# A nanobody against a bacterial small heat shock protein domain

The surface this nanobody covers consists mostly of two stretches of β-strand and a short piece of helix, with hydrophobic, polar and charged side chains close together. It belongs to an SHSP (small heat shock protein) domain-containing protein from Pseudomonadota. Every structure and binding effect described here is computed rather than measured.

Target sequence: MRYRDPRAWMLAEAVEMLYSADQLQRQFFQIGHVDNAPCWEPPVDMYENEHELGLLIALPGVAPERFQVSLEAQAIVVRGERTFGASLGKGAILRLEIPYGRFERRIGLPDVGYEIADMQFENGCLRLHLEQRI

Starting nanobody: QVQLVESGGGLVQAGDSLRLSCAASGLTSTILGMGWFRQAPGREREFVASIRLRDGKTYGTDSVKGRFAISRDNAKNTMYLQMNSLKPEDTAVYYCAAGQVINNKFFPQYWGQGTQVTVSS

Predicted starting complex, target first:
Amino acid sequence: MRYRDPRAWMLAEAVEMLYSADQLQRQFFQIGHVDNAPCWEPPVDMYENEHELGLLIALPGVAPERFQVSLEAQAIVVRGERTFGASLGKGAILRLEIPYGRFERRIGLPDVGYEIADMQFENGCLRLHLEQRI
Amino acid sequence: QVQLVESGGGLVQAGDSLRLSCAASGLTSTILGMGWFRQAPGREREFVASIRLRDGKTYGTDSVKGRFAISRDNAKNTMYLQMNSLKPEDTAVYYCAAGQVINNKFFPQYWGQGTQVTVSS
């Protein structure tokens, strides 16, 4: 059921779909294996241009010294930890949706022979530029 | 496994030169930079200089600018720190490190055991 008339019914369906997608997204952030602890997987975009790859990895609230990037033969692995950073001390948590704790994401590459040419971290995103060498 | 072994430390007089070496083994494609840190007694470990392995670009702290030079022998996986015009305040344990480079800044992940440099007046 995608949408219906009247307008009010269609809006209620859209809101329910958005809530359902949000709950599923939260479940998927808890996938992975890290030293007997639950971990979450950062979302990733990947784009290709001839012999180059760009990756954009969402690491909201993570400091550069708190993550590490590894290059395998045909994969990039991003590991680290986002600490819970509530600043209120005495306050109650009303909503807690951004994943925290250990994270790990293994990102398969389309080919072998890539090397990391550059790493930039800005606006909570890790940007990797890979170049393929002969 | 990554192993870093420093050598070349010792006791010298103010104004002398020393060359530190760091022999590296087990470096993988995940190691993107190497560098030197130093720690004087009672002080925190501080950055001295680093080199990005892909292109050899170097960085150094202001207090050693013009006096220390970092370099690398790609064939032997050995990094050097040439220290000229040494001062008593350069007295410290010097550590070799290897790790990542993010936003052109060196982030160490692996450390050597350190080599003592003592500069007497």

Numbering runs sequentially along each chain and follows no antibody scheme. All mutations are in the nanobody, and each candidate is compared with the baseline, the best design up to that point.

## CDR3 and CDR2

Problem: Is Q100N predicted to strengthen or weaken the complex with the target?

Solution: It weakens the modelled complex. In CDR3, Gln100 hydrogen-bonds to the backbone of target Phe67 and Val69 and lies against target Gln68. Asn100 loses these contacts and touches target Met119 instead. Asparagine offers the same amide on a chain one carbon shorter, probably too short to reach that backbone. Gln100 stays.

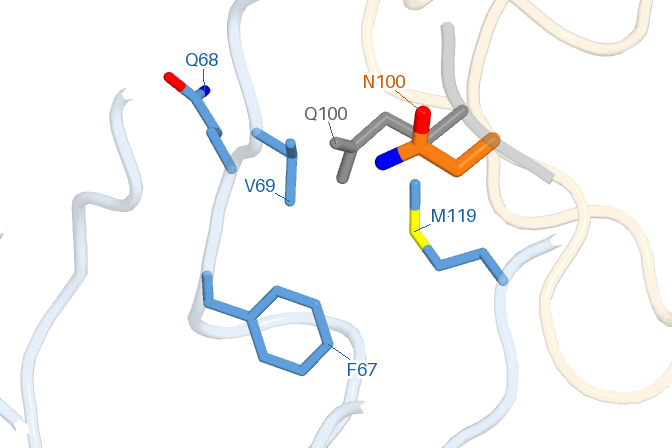
Q100N near target Phe67, Gln68, Val69 and Met119, with the old side chain in gray, the new one in orange and target residues in blue. Dashes in these pictures mark polar contacts in a single prediction; a bond that most other predictions lack is treated as absent in the text.

Problem: Is R54F expected to increase the affinity of the binder for the target?

Solution: Yes, an increase is expected. Arg54, in CDR2, rests on target Ala117 and forms a salt bridge with target Glu131. Phe54 gives up that bridge but spreads across target Glu115, Ala117, Glu131 and Arg133. Charged side chains have nonpolar stems, and covering them with a flat ring may be worth more than an exposed ion pair. The binder's Arg52 also gains a salt bridge with target Asp118, and its Ser29 now packs against target Leu71. R54F joins the baseline.

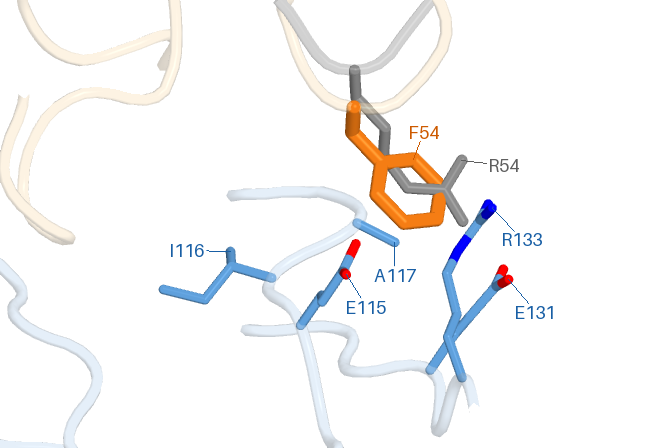
R54F beside target Glu115, Ile116, Ala117, Glu131 and Arg133.

Problem: What's the predicted verdict on F107I?

Solution: Unfavourable, with weaker binding in the model. Phe107, in CDR3, lies against the target's helical Pro64 and Glu65, which Ile107 only grazes. Aromatic rings often stack well on proline, and a smaller, branched side chain seems a poor substitute. A new hydrogen bond from the backbone of binder Phe54 to target Arg133 does not make up the difference. Phe107 stays.

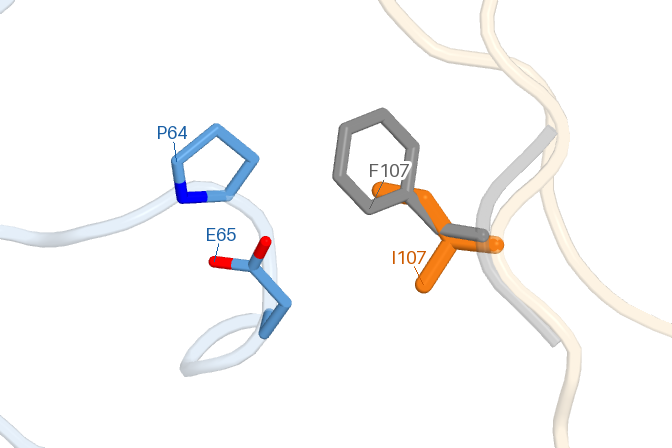
F107I next to target Pro64 and Glu65.

Problem: Is the F106L variant predicted to bind the target more strongly?

Solution: Yes, it appears to bind more strongly. Neither phenylalanine nor leucine at this CDR3 position keeps up any contact with the target, so the contacts do not explain the result. An effect on the loop's shape is possible, but that is conjecture. The baseline becomes R54F+F106L.

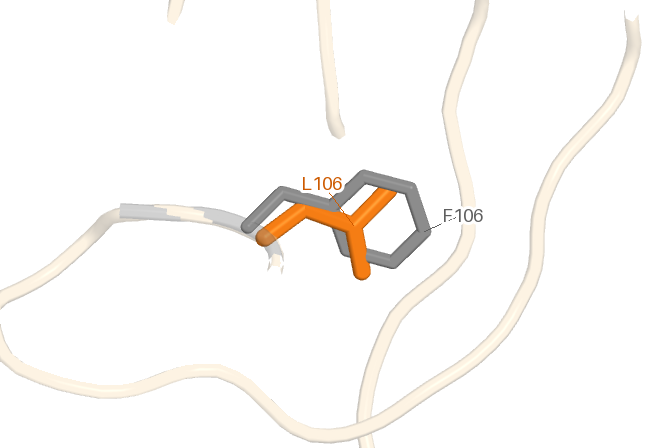
F106L, with no target residue close enough to be drawn.

## CDR1 along the Gln68 strand

Problem: Would you label T30S a predicted gain, loss or neutral change for binding?

Solution: A large predicted loss. Thr30 sits against target Gln68 and Ser70, whereas Ser30 leaves both and meets target Glu65, suggesting that the binder has shifted. Serine keeps the hydroxyl but lacks threonine's methyl group, which may help seat CDR1 on the strand. Thr30 stays.

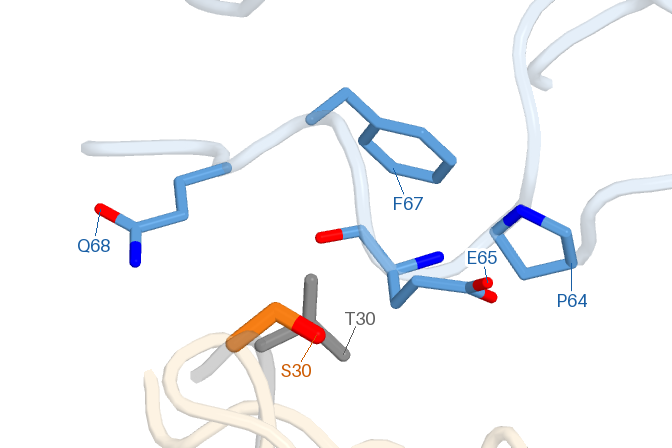
T30S, with the old binder laid onto the new pose, near target Pro64, Glu65, Phe67 and Gln68.

Problem: Does T30W strengthen or weaken the modelled complex?

Solution: It weakens it. Trp30 reaches target Val69, Ser70 and Leu71, but gives up threonine's contact with target Gln68, and the neighbouring binder Ser29 no longer packs against Leu71. The bulky ring may crowd the loop. With both a smaller and a larger residue faring worse, threonine looks well sized, and it remains.

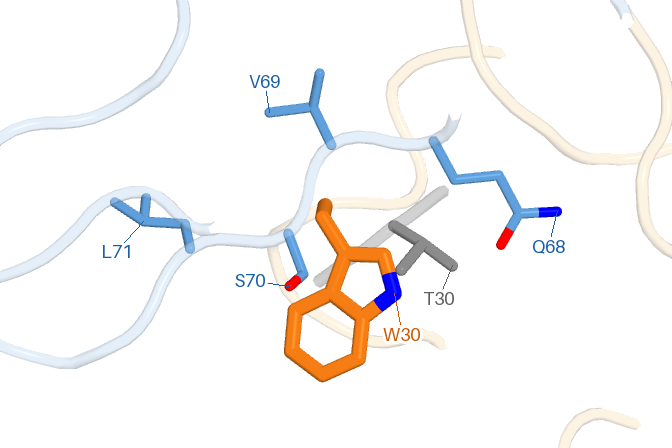
T30W along target Gln68, Val69, Ser70 and Leu71.

## The surface around Ile116 and Met119

Problem: Is F54Q expected to increase affinity for the target?

Solution: No; a large decrease is expected. In the current baseline, Phe54 covers target Glu115, Ile116, Ala117, Glu131 and Arg133. Gln54 makes no lasting contact, and binder Arg52 loses its hydrogen bond to the backbone of target Ala117. A polar residue might seem suited to such charged surroundings, but the patch apparently rewards a broad, flat surface. Phe54 stays.

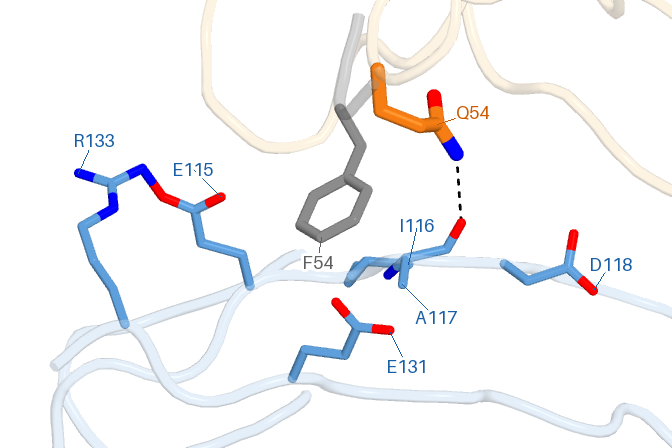
F54Q near target Glu115, Ile116, Ala117, Asp118, Glu131 and Arg133.

Problem: What verdict does the prediction give on I102F?

Solution: Strongly unfavourable, with much weaker binding expected. Ile102, in CDR3, nestles among target Pro64, Phe67, Met119 and Phe121. Phe102 trades Phe121 for target Leu126 and keeps the others. Elsewhere, binder Leu32 and Gln100 gain contact with Met119, and binder Asn103 hydrogen-bonds to target Gln120. These additions make the size of the loss hard to explain, though the ring may fit this hydrophobic pocket awkwardly. Ile102 stays.

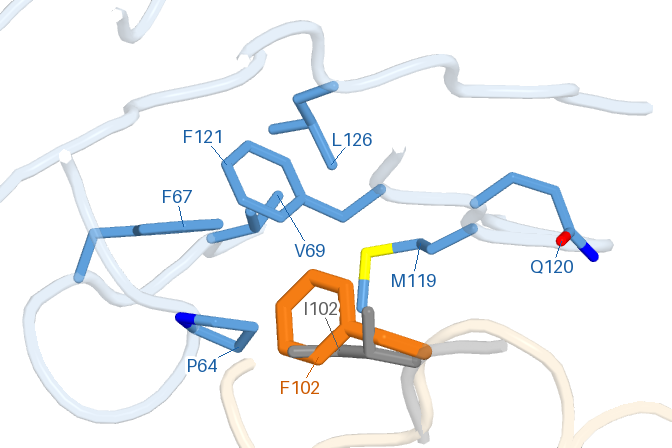
I102F among target Pro64, Phe67, Met119, Phe121 and Leu126.

Problem: Is the L32F variant predicted to bind more strongly?

Solution: Yes, it appears to. In the baseline, Leu32 of CDR1 touches only target Ile116. Phe32 spans target Val69, Leu71, Ile116 and Met119, plausibly filling a hydrophobic hollow between the two strands. Binder Ser29 also gains a backbone-to-backbone hydrogen bond with Leu71, although binder Ile102 loses touch with target Pro64. The baseline becomes L32F+R54F+F106L.

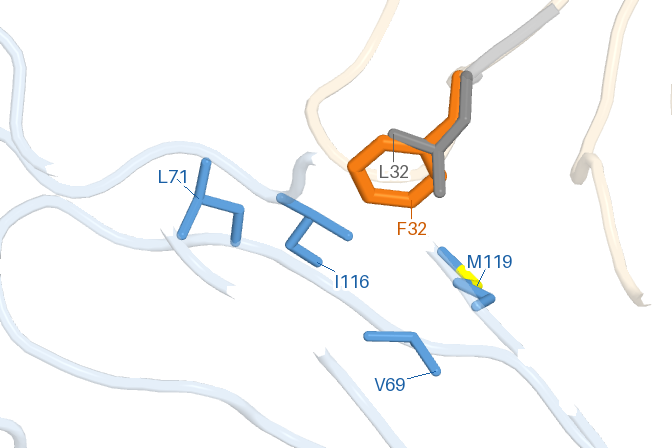
L32F facing target Val69, Leu71, Ile116 and Met119.

Problem: In terms of predicted binding, is F54I a gain, a loss or neutral?

Solution: A loss. Of the patch that Phe54 covers, from target Glu115 across to Arg133, Ile54 retains only Glu115. Hydrophobicity alone therefore seems insufficient, and the reach and flatness of the ring probably matter. Phe54 stays.

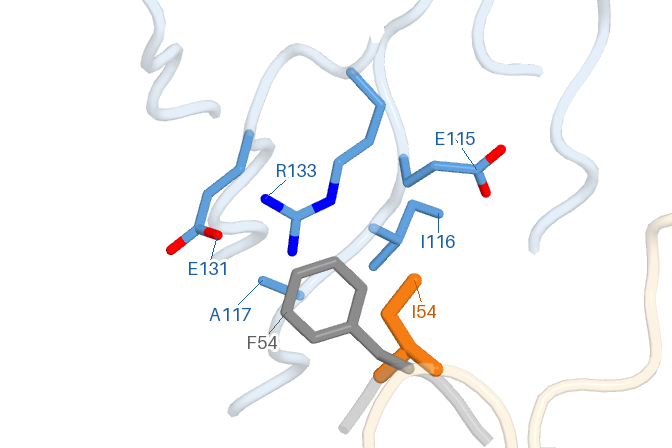
F54I beside target Glu115, Ile116, Ala117, Glu131 and Arg133.

Problem: Is F32M predicted to strengthen or weaken the complex?

Solution: It weakens the modelled complex greatly. Met32 still meets target Val69, Ile116 and Met119, but misses Leu71. Binder Ser29 loses its backbone hydrogen bond with Leu71, and binder Gln109 its hydrogen bond to target Gln68. Neither leucine nor methionine reaches Leu71 from here, which suggests that the wide, rigid ring helps hold CDR1 against it. Phe32 stays.

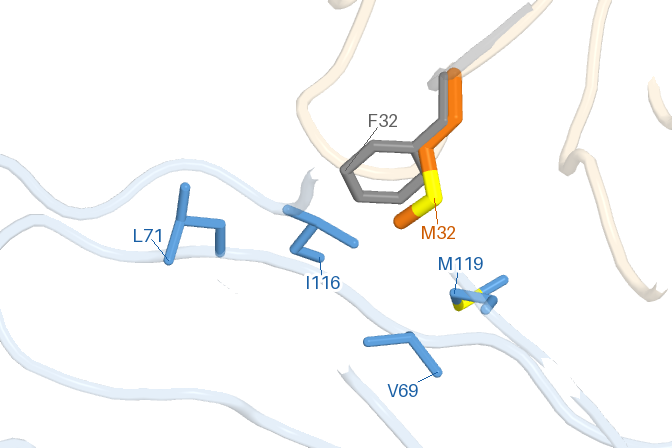
F32M facing target Val69, Leu71, Ile116 and Met119.

## Around the edges of the site

Problem: Is F107V expected to increase affinity?

Solution: No; a decrease is expected. Val107 touches target Pro64 and Glu65, just as Phe107 does, so the contacts alone do not account for the drop. Since isoleucine also falls short, a reasonable inference is that a ring covers this helical spot better than a branched aliphatic group. Phe107 stays.

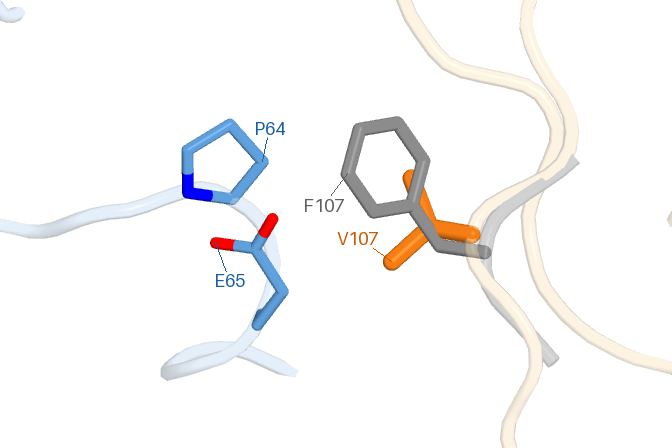
F107V next to target Pro64 and Glu65.

Problem: What's the computed verdict on S29N?

Solution: Neutral, with predicted binding about unchanged. Ser29, in CDR1, lies against target Leu71 and shares a backbone-to-backbone hydrogen bond with it. Asn29 preserves both and adds a side-chain hydrogen bond to the Leu71 backbone. The new bond may merely replace one with water, while the main-chain bond is available to either residue. The baseline keeps Ser29.

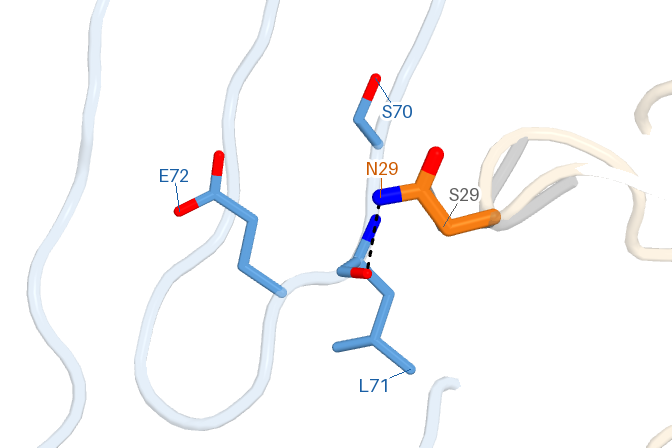
S29N near target Ser70, Leu71 and Glu72.

Problem: Is the V101F variant predicted to bind the target more strongly?

Solution: No, it appears comparable. Valine and phenylalanine at this CDR3 position both just brush target Met119, so the extra bulk finds little to bury. Next door, binder Gln100 gains packing against target Val69 but loses its hydrogen bond to the backbone of target Phe67, changes that may offset each other. Val101 stays.

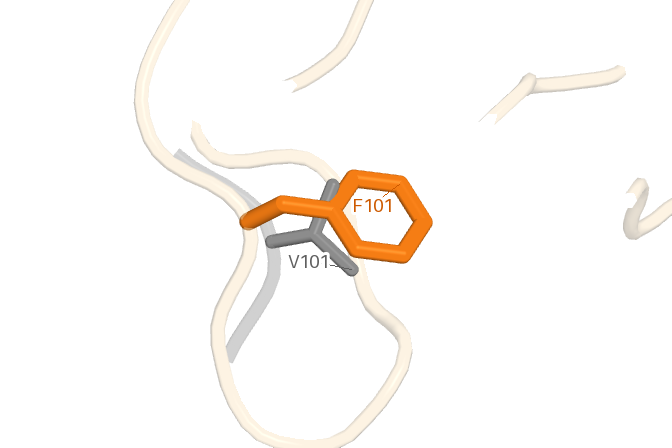
V101F, shown without target residues because none lies close enough.

Problem: Would you label F54Y a predicted gain, loss or neutral change?

Solution: Neutral. Tyr54 covers the same target residues as Phe54: Glu115, Ile116, Ala117, Glu131 and Arg133. It adds a hydrogen bond to Glu131 and another, through its backbone, to Arg133. These bring no clear predicted benefit, which supports the idea that the shared ring does the work. The baseline keeps Phe54.

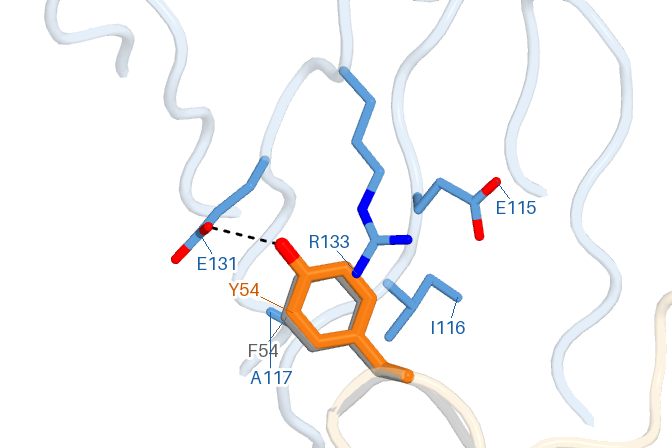
F54Y beside target Glu115, Ile116, Ala117, Glu131 and Arg133.

## The interface as a whole

The best design is L32F+R54F+F106L. It is predicted to bind far better than the starting nanobody, and its interface is modelled with confidence.

Final nanobody: QVQLVESGGGLVQAGDSLRLSCAASGLTSTIFGMGWFRQAPGREREFVASIRLFDGKTYGTDSVKGRFAISRDNAKNTMYLQMNSLKPEDTAVYYCAAGQVINNKLFPQYWGQGTQVTVSS

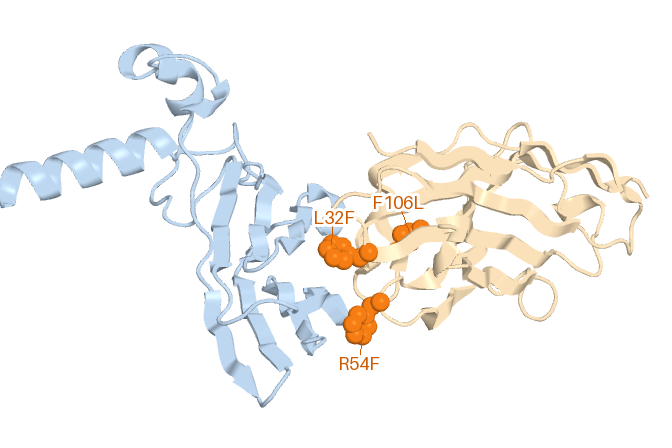
The whole final complex, with the target in pale blue, the binder in pale orange and the side chains that differ from the start as orange spheres.

What does this target want from a binder? The predictions favour aromatic rings at three binder positions: phenylalanine at 32, between target Val69, Leu71, Ile116 and Met119; phenylalanine or tyrosine at 54, over the patch around target Ala117 and Glu131; and phenylalanine at 107, against target Pro64 and Glu65.

Elsewhere they favour a close match in size, with Thr30 on the target's Gln68 strand, Gln100 long enough to reach that strand's backbone, and Ile102 among target Phe67, Met119 and Phe121. Binder Arg52, Asn103 and Gln109 supply further polar contacts in the model, though none is tested by mutation. Leucine is preferred to phenylalanine at 106 for reasons the contacts leave open, while positions 29 and 101 tolerate the substitutions tried.

The predictions argue against replacing the three rings with non-aromatic side chains, shortening Gln100, trimming Thr30, or putting a bulky ring at 30 or 102. They also caution against judging a mutation by added hydrogen bonds, because on this surface a well-fitting shape appears to matter more.